# Substitutions in a nanobody modelled against an SCP2 domain

Target, an SCP2 domain-containing protein from Wenzhouxiangella marina: MPSHFHPDKIRDINATVRYVITGQGVWNITVSGGRVIVDQSDRPADATITMSAEDFMGLQSGTLNPMTAFMAGRVAIQGDLDTVLRFQSVFGQ

Starting nanobody: QVQLVESGGGLVQAGGSLRLSCAVSGRTSSISLIGWFRQAPGKEREFVAGIFLLNDSTYVADSAKGRFTISRDNAKNSVYLQMDSLKPEDTALYYCAAMRSRGYYGRNPEKIFSYWGQGTQVTVSS

Predicted structure:
Amino acid sequence: MPSHFHPDKIRDINATVRYVITGQGVWNITVSGGRVIVDQSDRPADATITMSAEDFMGLQSGTLNPMTAFMAGRVAIQGDLDTVLRFQSVFGQ
Amino acid sequence: QVQLVESGGGLVQAGGSLRLSCAVSGRTSSISLIGWFRQAPGKEREFVAGIFLLNDSTYVADSAKGRFTISRDNAKNSVYLQMDSLKPEDTALYYCAAMRSRGYYGRNPEKIFSYWGQGTQVTVSS
């Protein structure tokens, strides 16, 4: 999931985003106190992102632009969109 | 609760330029994305460009890439659509729209834009 982790960008983030990767599984990524925790528990999240495994790989590799994917309806987001954007800036290239 | 007012439309010759403005007022803290849509007579409304207010990330639809630029001025609470190299097929009613920062954003995100301006007409003559 986090291919390019940027510690200096996460100090002000306190949130959980749930990633539902169709056919692969469900992961929670929690950023709190400058730390990143990954788990698969059934707990509340500030946002849930649902996408295909192919689209997830494209986002990870940088071959799929996050804004393009969102506006084309390739990802579904429930909850706090700004939190999703903050996570993208931390875990992107 | 959020108000959007477009301006800057008009008549322009093909190849020309025009800048649209969207003045945003009200409870703007609840807004995550401001975008421009357009609708030509007899056609469906289409997304043109958008800007995320958190980080100024932008998207321009394929039909307008290389010709249109979206930007904003935080001091004036305004979002701009700079349109260059205009073509007759760009003729349409242009709308500014805003998306809430919390909600469900499914397979058709343009249907979840909660706030809309009344539109400004752009007419490109050949």

The site combined a helical, largely hydrophobic patch of the target (Met67, Phe70, Met71, Leu81, Leu85) with a strand (Ala76 to Gln78) and nearby acidic residues (Asp80, Asp82). The nanobody's CDR2 lay against the helices, while CDR3 formed backbone hydrogen bonds with target Ile77, Gly79 and Leu81. Numbering is sequential along each chain, not by an antibody scheme; residues cited between 67 and 86 belong to the target.

All structures and effects came from computation, not experiment. Each mutant was compared with the reference, the best design up to that point.

## 1. Y59L and S101T

In the Y59L/S101T mutant, predicted recognition of the target was intact. In CDR2, Leu59 retained tyrosine's contacts with target Met67 and Met71 but not Thr68. In CDR3, Thr101 kept the backbone bond to Leu81 and added packing against Asp82, while binder Phe52 lost Phe70. Neither substitution was kept.

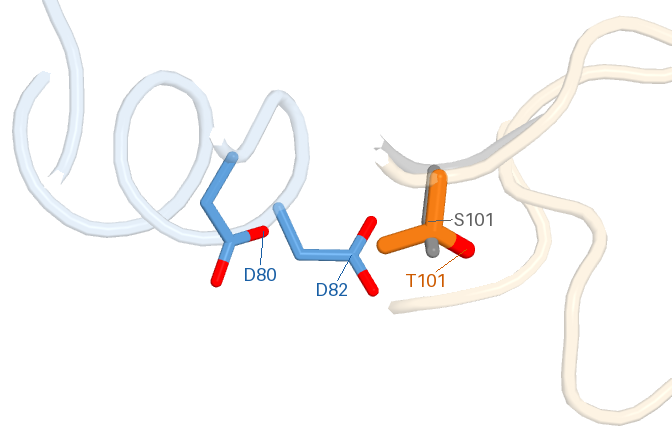
S101T near target Asp80 and Asp82, with the old side chain gray, the new one orange and target residues blue. Only one of the repeated predictions is pictured each time, with dashes for its possible hydrogen bonds; the text counts only contacts that most of the models share.

## 2. M99L

The M99L mutant gained predicted affinity and became the reference. Both side chains at this CDR3 position packed against target Phe70, so the contacts alone did not explain the gain. Leucine, being less flexible, may have fitted the ring better.

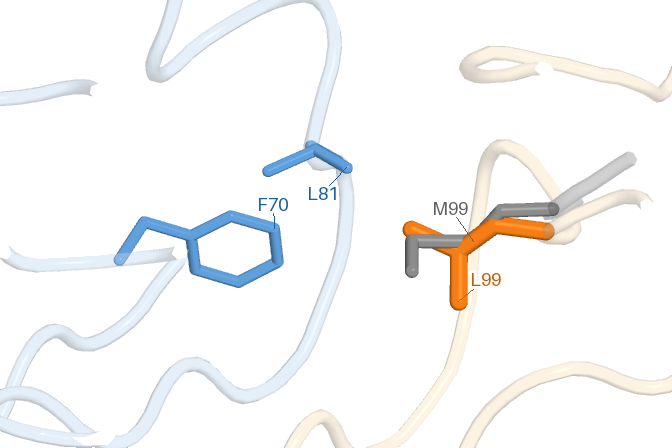
M99L beside target Phe70 and Leu81.

## 3. S32Y and G103Q

Predicted affinity after S32Y and G103Q stood far below that of the reference. Ser32 in CDR1 had hydrogen-bonded to target Asp82, and Gly103 in CDR3 to the Gly79 backbone. The mutant could not be placed reliably; either larger side chain might have crowded the interface.

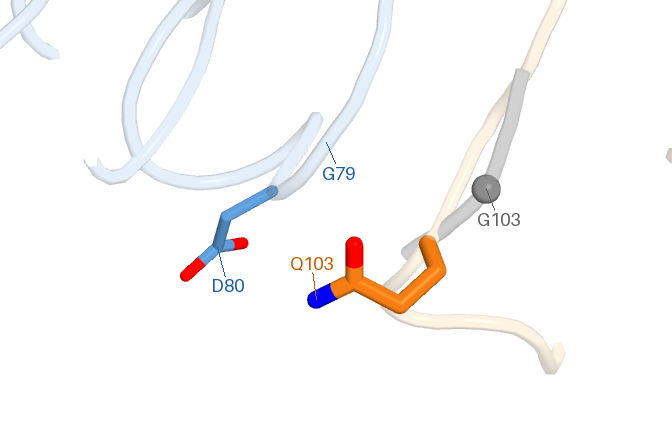
G103Q beside target Gly79 and Asp80.

## 4. L33N and F52S

For L33N with F52S, the calculation flagged a large drop in affinity. Phe52 in CDR2 had rested on target Met67, Phe70 and Leu85, whereas serine only grazed Leu85. Position 33 in CDR1 made marginal contact before and after. The nanobody shifted, losing the Ser101 backbone bond to Leu81. Two polar replacements probably left the hydrophobic patch poorly covered.

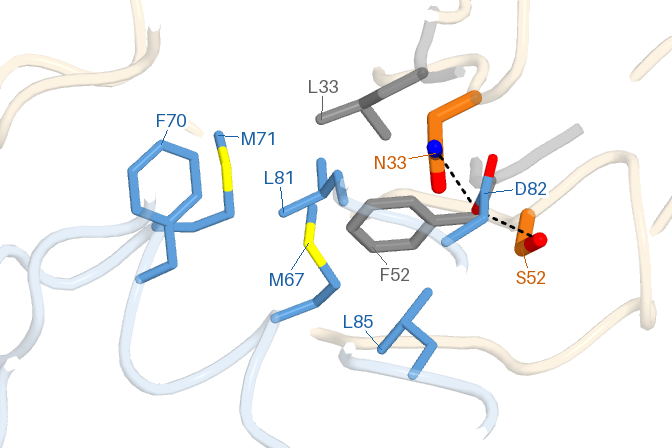
F52S and L33N with target Met67, Phe70, Met71, Leu81, Asp82 and Leu85.

## 5. L99M and R100G

Modelling suggested that, upon L99M and R100G, the binder lost affinity. The restored Met99 touched target Leu81 as well as Phe70, and neither residue at position 100 made substantial contact. The result agreed with the earlier preference for Leu99, although glycine might also have loosened CDR3.

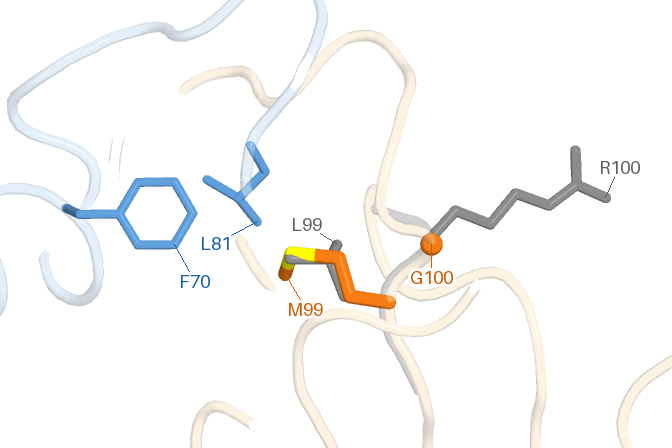
L99M and R100G near target Phe70 and Leu81.

## 6. G106S

Introduced into the reference, G106S did not appreciably alter predicted binding and was not kept. Gly106 in CDR3 had only brushed target Val75 and Ala76, and serine found no steady partner, suggesting a peripheral position.

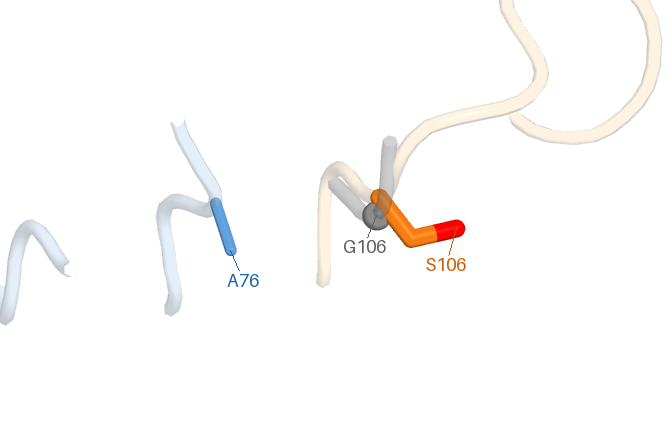
G106S near target Ala76.

## 7. L33R and L99I

In the L33R/L99I mutant, predicted recognition was far poorer, and no dependable binding geometry emerged. Leu33 had lain at the edge of target Phe70 and Met71, and Leu99 against Phe70. A charge beside this nonpolar surface or the altered branching of isoleucine could have been responsible.

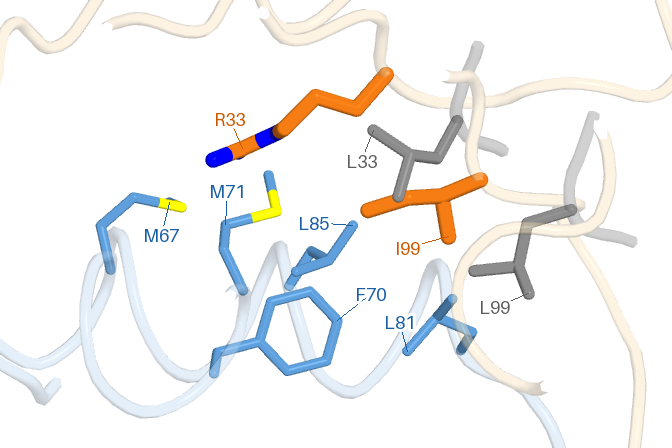
L33R and L99I with target Met67, Phe70, Met71, Leu81 and Leu85.

## 8. G103F and R107V

The G103F/R107V mutant lost predicted affinity. Phe103 kept the backbone bond to target Gly79 and reached Phe70, Ile77 and Leu81, the residues that binder Tyr105 had covered. Tyr105 lost Phe70, suggesting competition for space, and binder Arg102 lost its salt bridge to Asp80. Val107 also gave up arginine's hydrogen bond to the target Arg74 backbone.

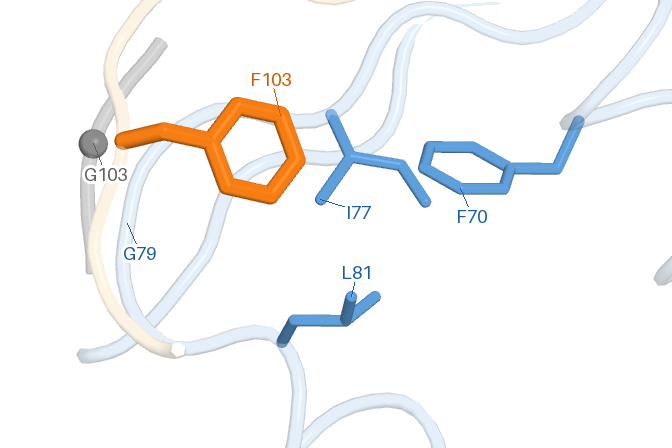
G103F among target Phe70, Ile77, Gly79 and Leu81.

## 9. S32G

Predicted affinity after S32G stood level with that of the reference, which was retained. Glycine could not make serine's hydrogen bond to target Asp82, while binder Phe52 gained contact with Leu81. The bond appeared dispensable, perhaps because water could replace it.

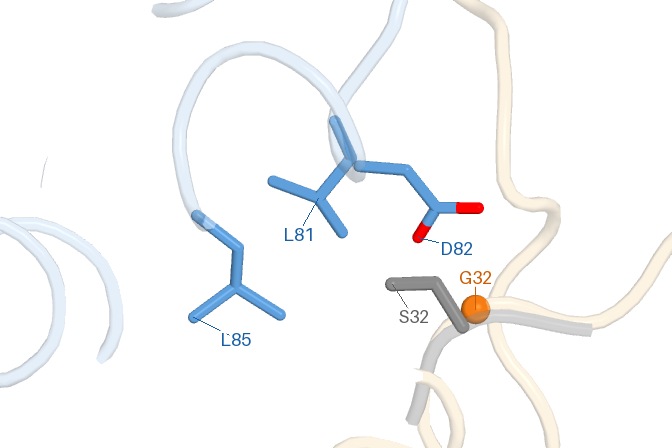
S32G near target Leu81, Asp82 and Leu85.

## 10. S32A and R107G

For S32A with R107G, the calculation indicated higher affinity, and both substitutions were carried forward. Ala32 exchanged the hydrogen bond to target Asp82 for packing against Leu81, a suitable partner for a methyl group. Gly107 lost the bond to Arg74, and the salt bridge from binder Arg102 to Asp80 disappeared. These polar contacts were apparently expendable, but neither substitution could be credited alone.

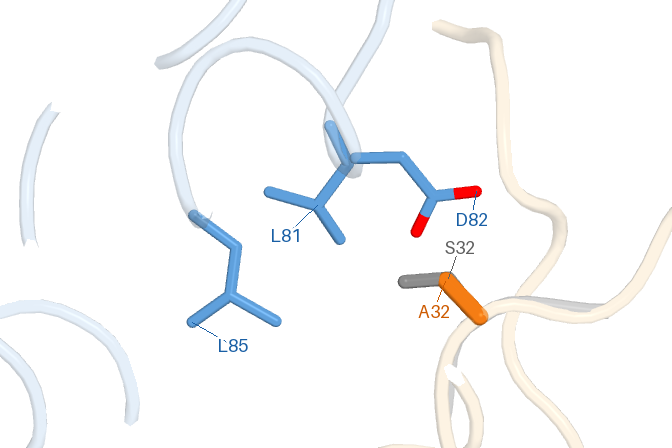
S32A near target Leu81, Asp82 and Leu85.

## 11. G103L and G106K

Modelling suggested that, upon G103L and G106K, the binder lost much of its affinity. Like phenylalanine before it, Leu103 packed against target Phe70, Ile77 and Leu81, and binder Tyr105 again lost Phe70. Lys106 lay against Gln78, while binder Tyr104 lost both Gln78 and Ala76. The new side chains seemed to displace existing contacts.

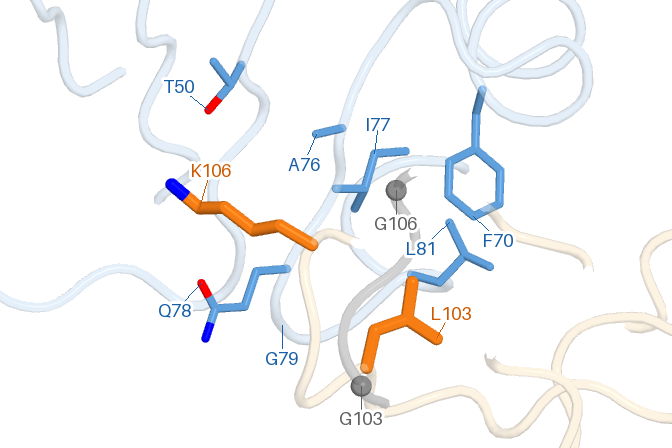
G103L and G106K with target Phe70, Ala76, Ile77, Gln78, Gly79 and Leu81.

## 12. K111E and I112M

Introduced together, K111E and I112M improved predicted binding, giving a new reference. Position 111 in CDR3 had no steady target contact in either form, and Met112 packed against target Phe70 as isoleucine had. Binder Tyr59 gained Met71, while Leu99 lost Leu81. A better fit by flexible methionine was plausible, as was an indirect effect of the charge reversal.

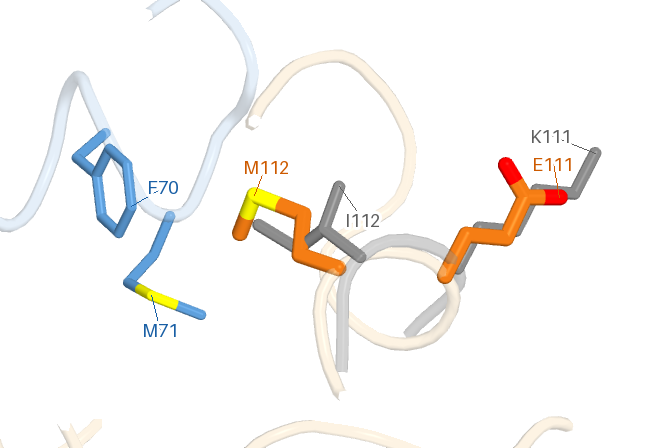
I112M and K111E near target Phe70 and Met71.

## 13. Y59M and G106D

In the Y59M/G106D mutant, predicted recognition was essentially unchanged, and the reference stood. Met59, like leucine earlier, held target Met67 and Met71 but not Thr68, while Asp106 only skimmed Gly73. Position 59 thus seemed not to require an aromatic ring.

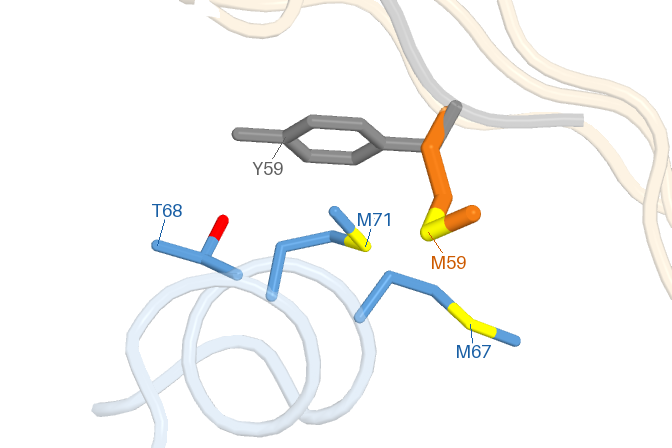
Y59M beside target Met67, Thr68 and Met71.

## 14. Y105R and G107S

The Y105R/G107S mutant suffered a large loss of predicted affinity. Tyr105 had covered target Phe70, Ile77 and Leu81 and bonded to the Ile77 backbone. Arginine abandoned these for a hydrogen bond and packing with Gln78, which binder Gly103 and Tyr104 no longer engaged. Position 107 remained marginal, so losing the aromatic anchor was the likelier cause.

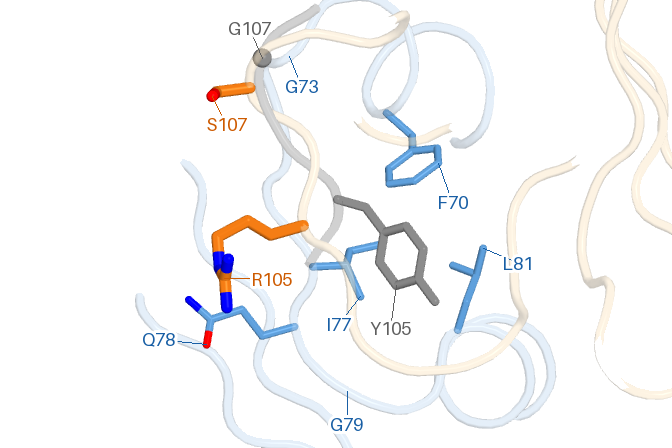
Y105R and G107S with target Phe70, Gly73, Ile77, Gln78, Gly79 and Leu81.

## 15. F52Y and Y59L

Predicted affinity after F52Y and Y59L stood below that of the reference. Tyr52 kept phenylalanine's contacts with target Met67 and Leu85, Leu59 again lacked Thr68, and binder Ala32 lost Leu81. Since Y59L had been tolerated in another pairing, the new hydroxyl in nonpolar surroundings was the more probable liability.

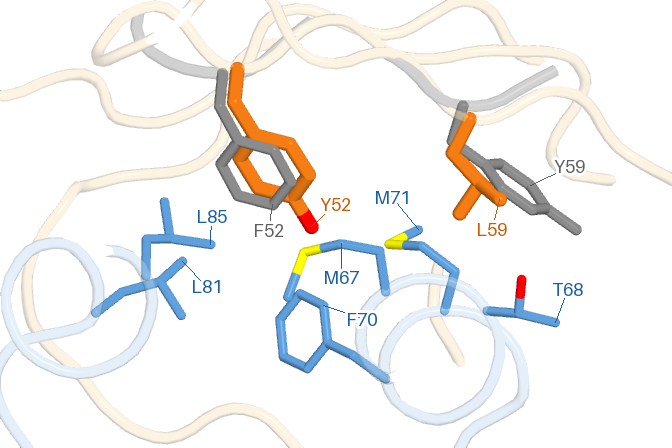
F52Y and Y59L with target Met67, Thr68, Phe70, Met71, Leu81 and Leu85.

## 16. F113G

For F113G, the calculation showed a steep fall in affinity. Phe113 had made only glancing contact with target Met71, and glycine made no steady contact. Elsewhere, however, binder Pro109 lost Met71 and Gly103 lost its hydrogen bond to Gln78. The ring probably supported the shape of CDR3.

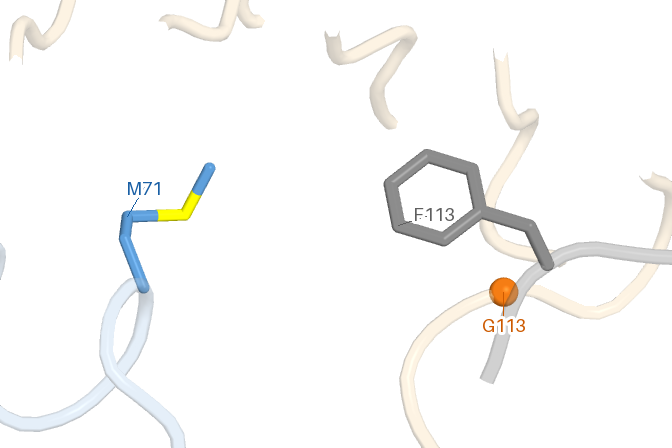
F113G near target Met71.

## 17. A32T and P109F

Modelling suggested that, upon A32T and P109F, the binder gained affinity, and this mutant became the reference. Thr32 kept the packing against target Leu81 and restored the hydrogen bond to Asp82. In CDR3, Phe109 covered Phe70 as well as proline's partner, Met71, plausibly burying more hydrophobic surface.

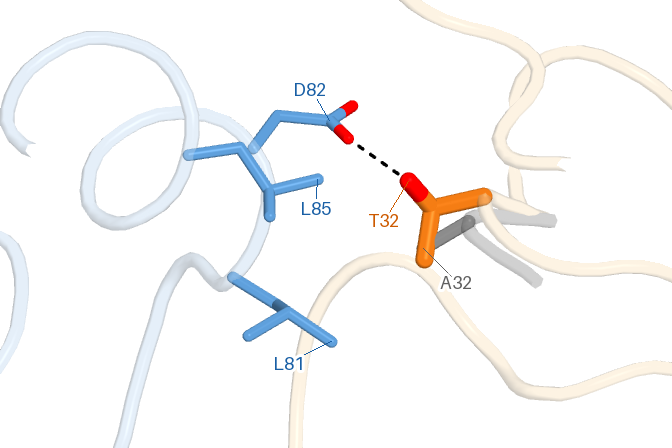
A32T beside target Leu81, Asp82 and Leu85.

## 18. T32S

Introduced into the reference, T32S left predicted binding about the same and was not kept. Serine preserved the contacts with target Leu81 and Asp82. Threonine's methyl group therefore seemed unimportant, hinting that Phe109 accounted for the preceding gain, although it was never tested alone.

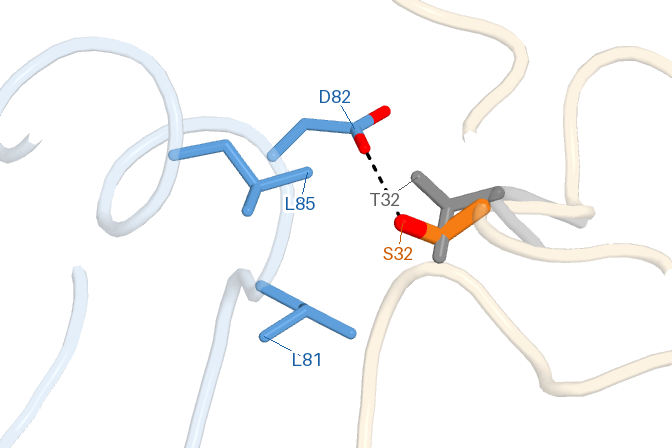
T32S beside target Leu81, Asp82 and Leu85.

## What the target favored

The best design was mutant 17, which carried S32T, M99L, R107G, P109F, K111E and I112M relative to the start. It had a confidently modelled interface and far better predicted binding than the starting nanobody.

Final sequence: QVQLVESGGGLVQAGGSLRLSCAVSGRTSSITLIGWFRQAPGKEREFVAGIFLLNDSTYVADSAKGRFTISRDNAKNSVYLQMDSLKPEDTALYYCAALRSRGYYGGNFEEMFSYWGQGTQVTVSS

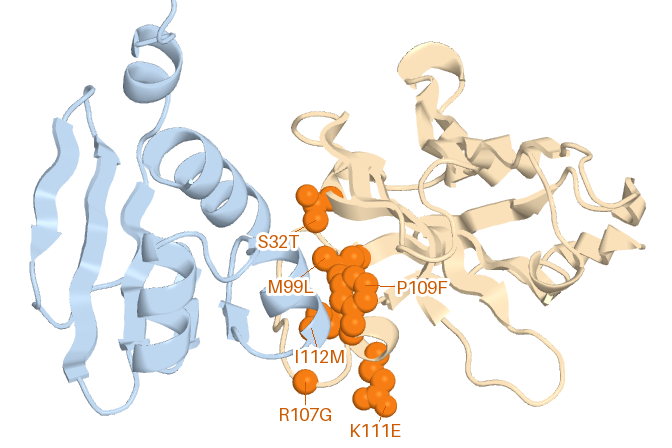
The final complex, with the target pale blue, the binder pale orange and side chains differing from the start as orange spheres.

The predictions favored hydrophobic coverage of the target's helices. Binder Tyr105, Phe109 and Met112 gathered around target Phe70; Phe47, Tyr59 and Phe109 covered Met71; and Phe52 and Leu54 met Leu85. Leucine was preferred to methionine at position 99, while position 59 accepted aliphatic replacements. Backbone bonds from binder Ser101, Gly103 and Tyr105 held CDR3 along target Leu81, Gly79 and Ile77. A small residue suited position 32, and Phe113 was worth keeping despite its slight direct contact.

The predictions argued against enlarging Gly103 and against polar or charged replacements at binder positions 33, 52 and 105, although each was tested only alongside another substitution. Nonpolar fit and a well-supported CDR3 appeared to matter more than side-chain bonds to target Asp80 or Asp82.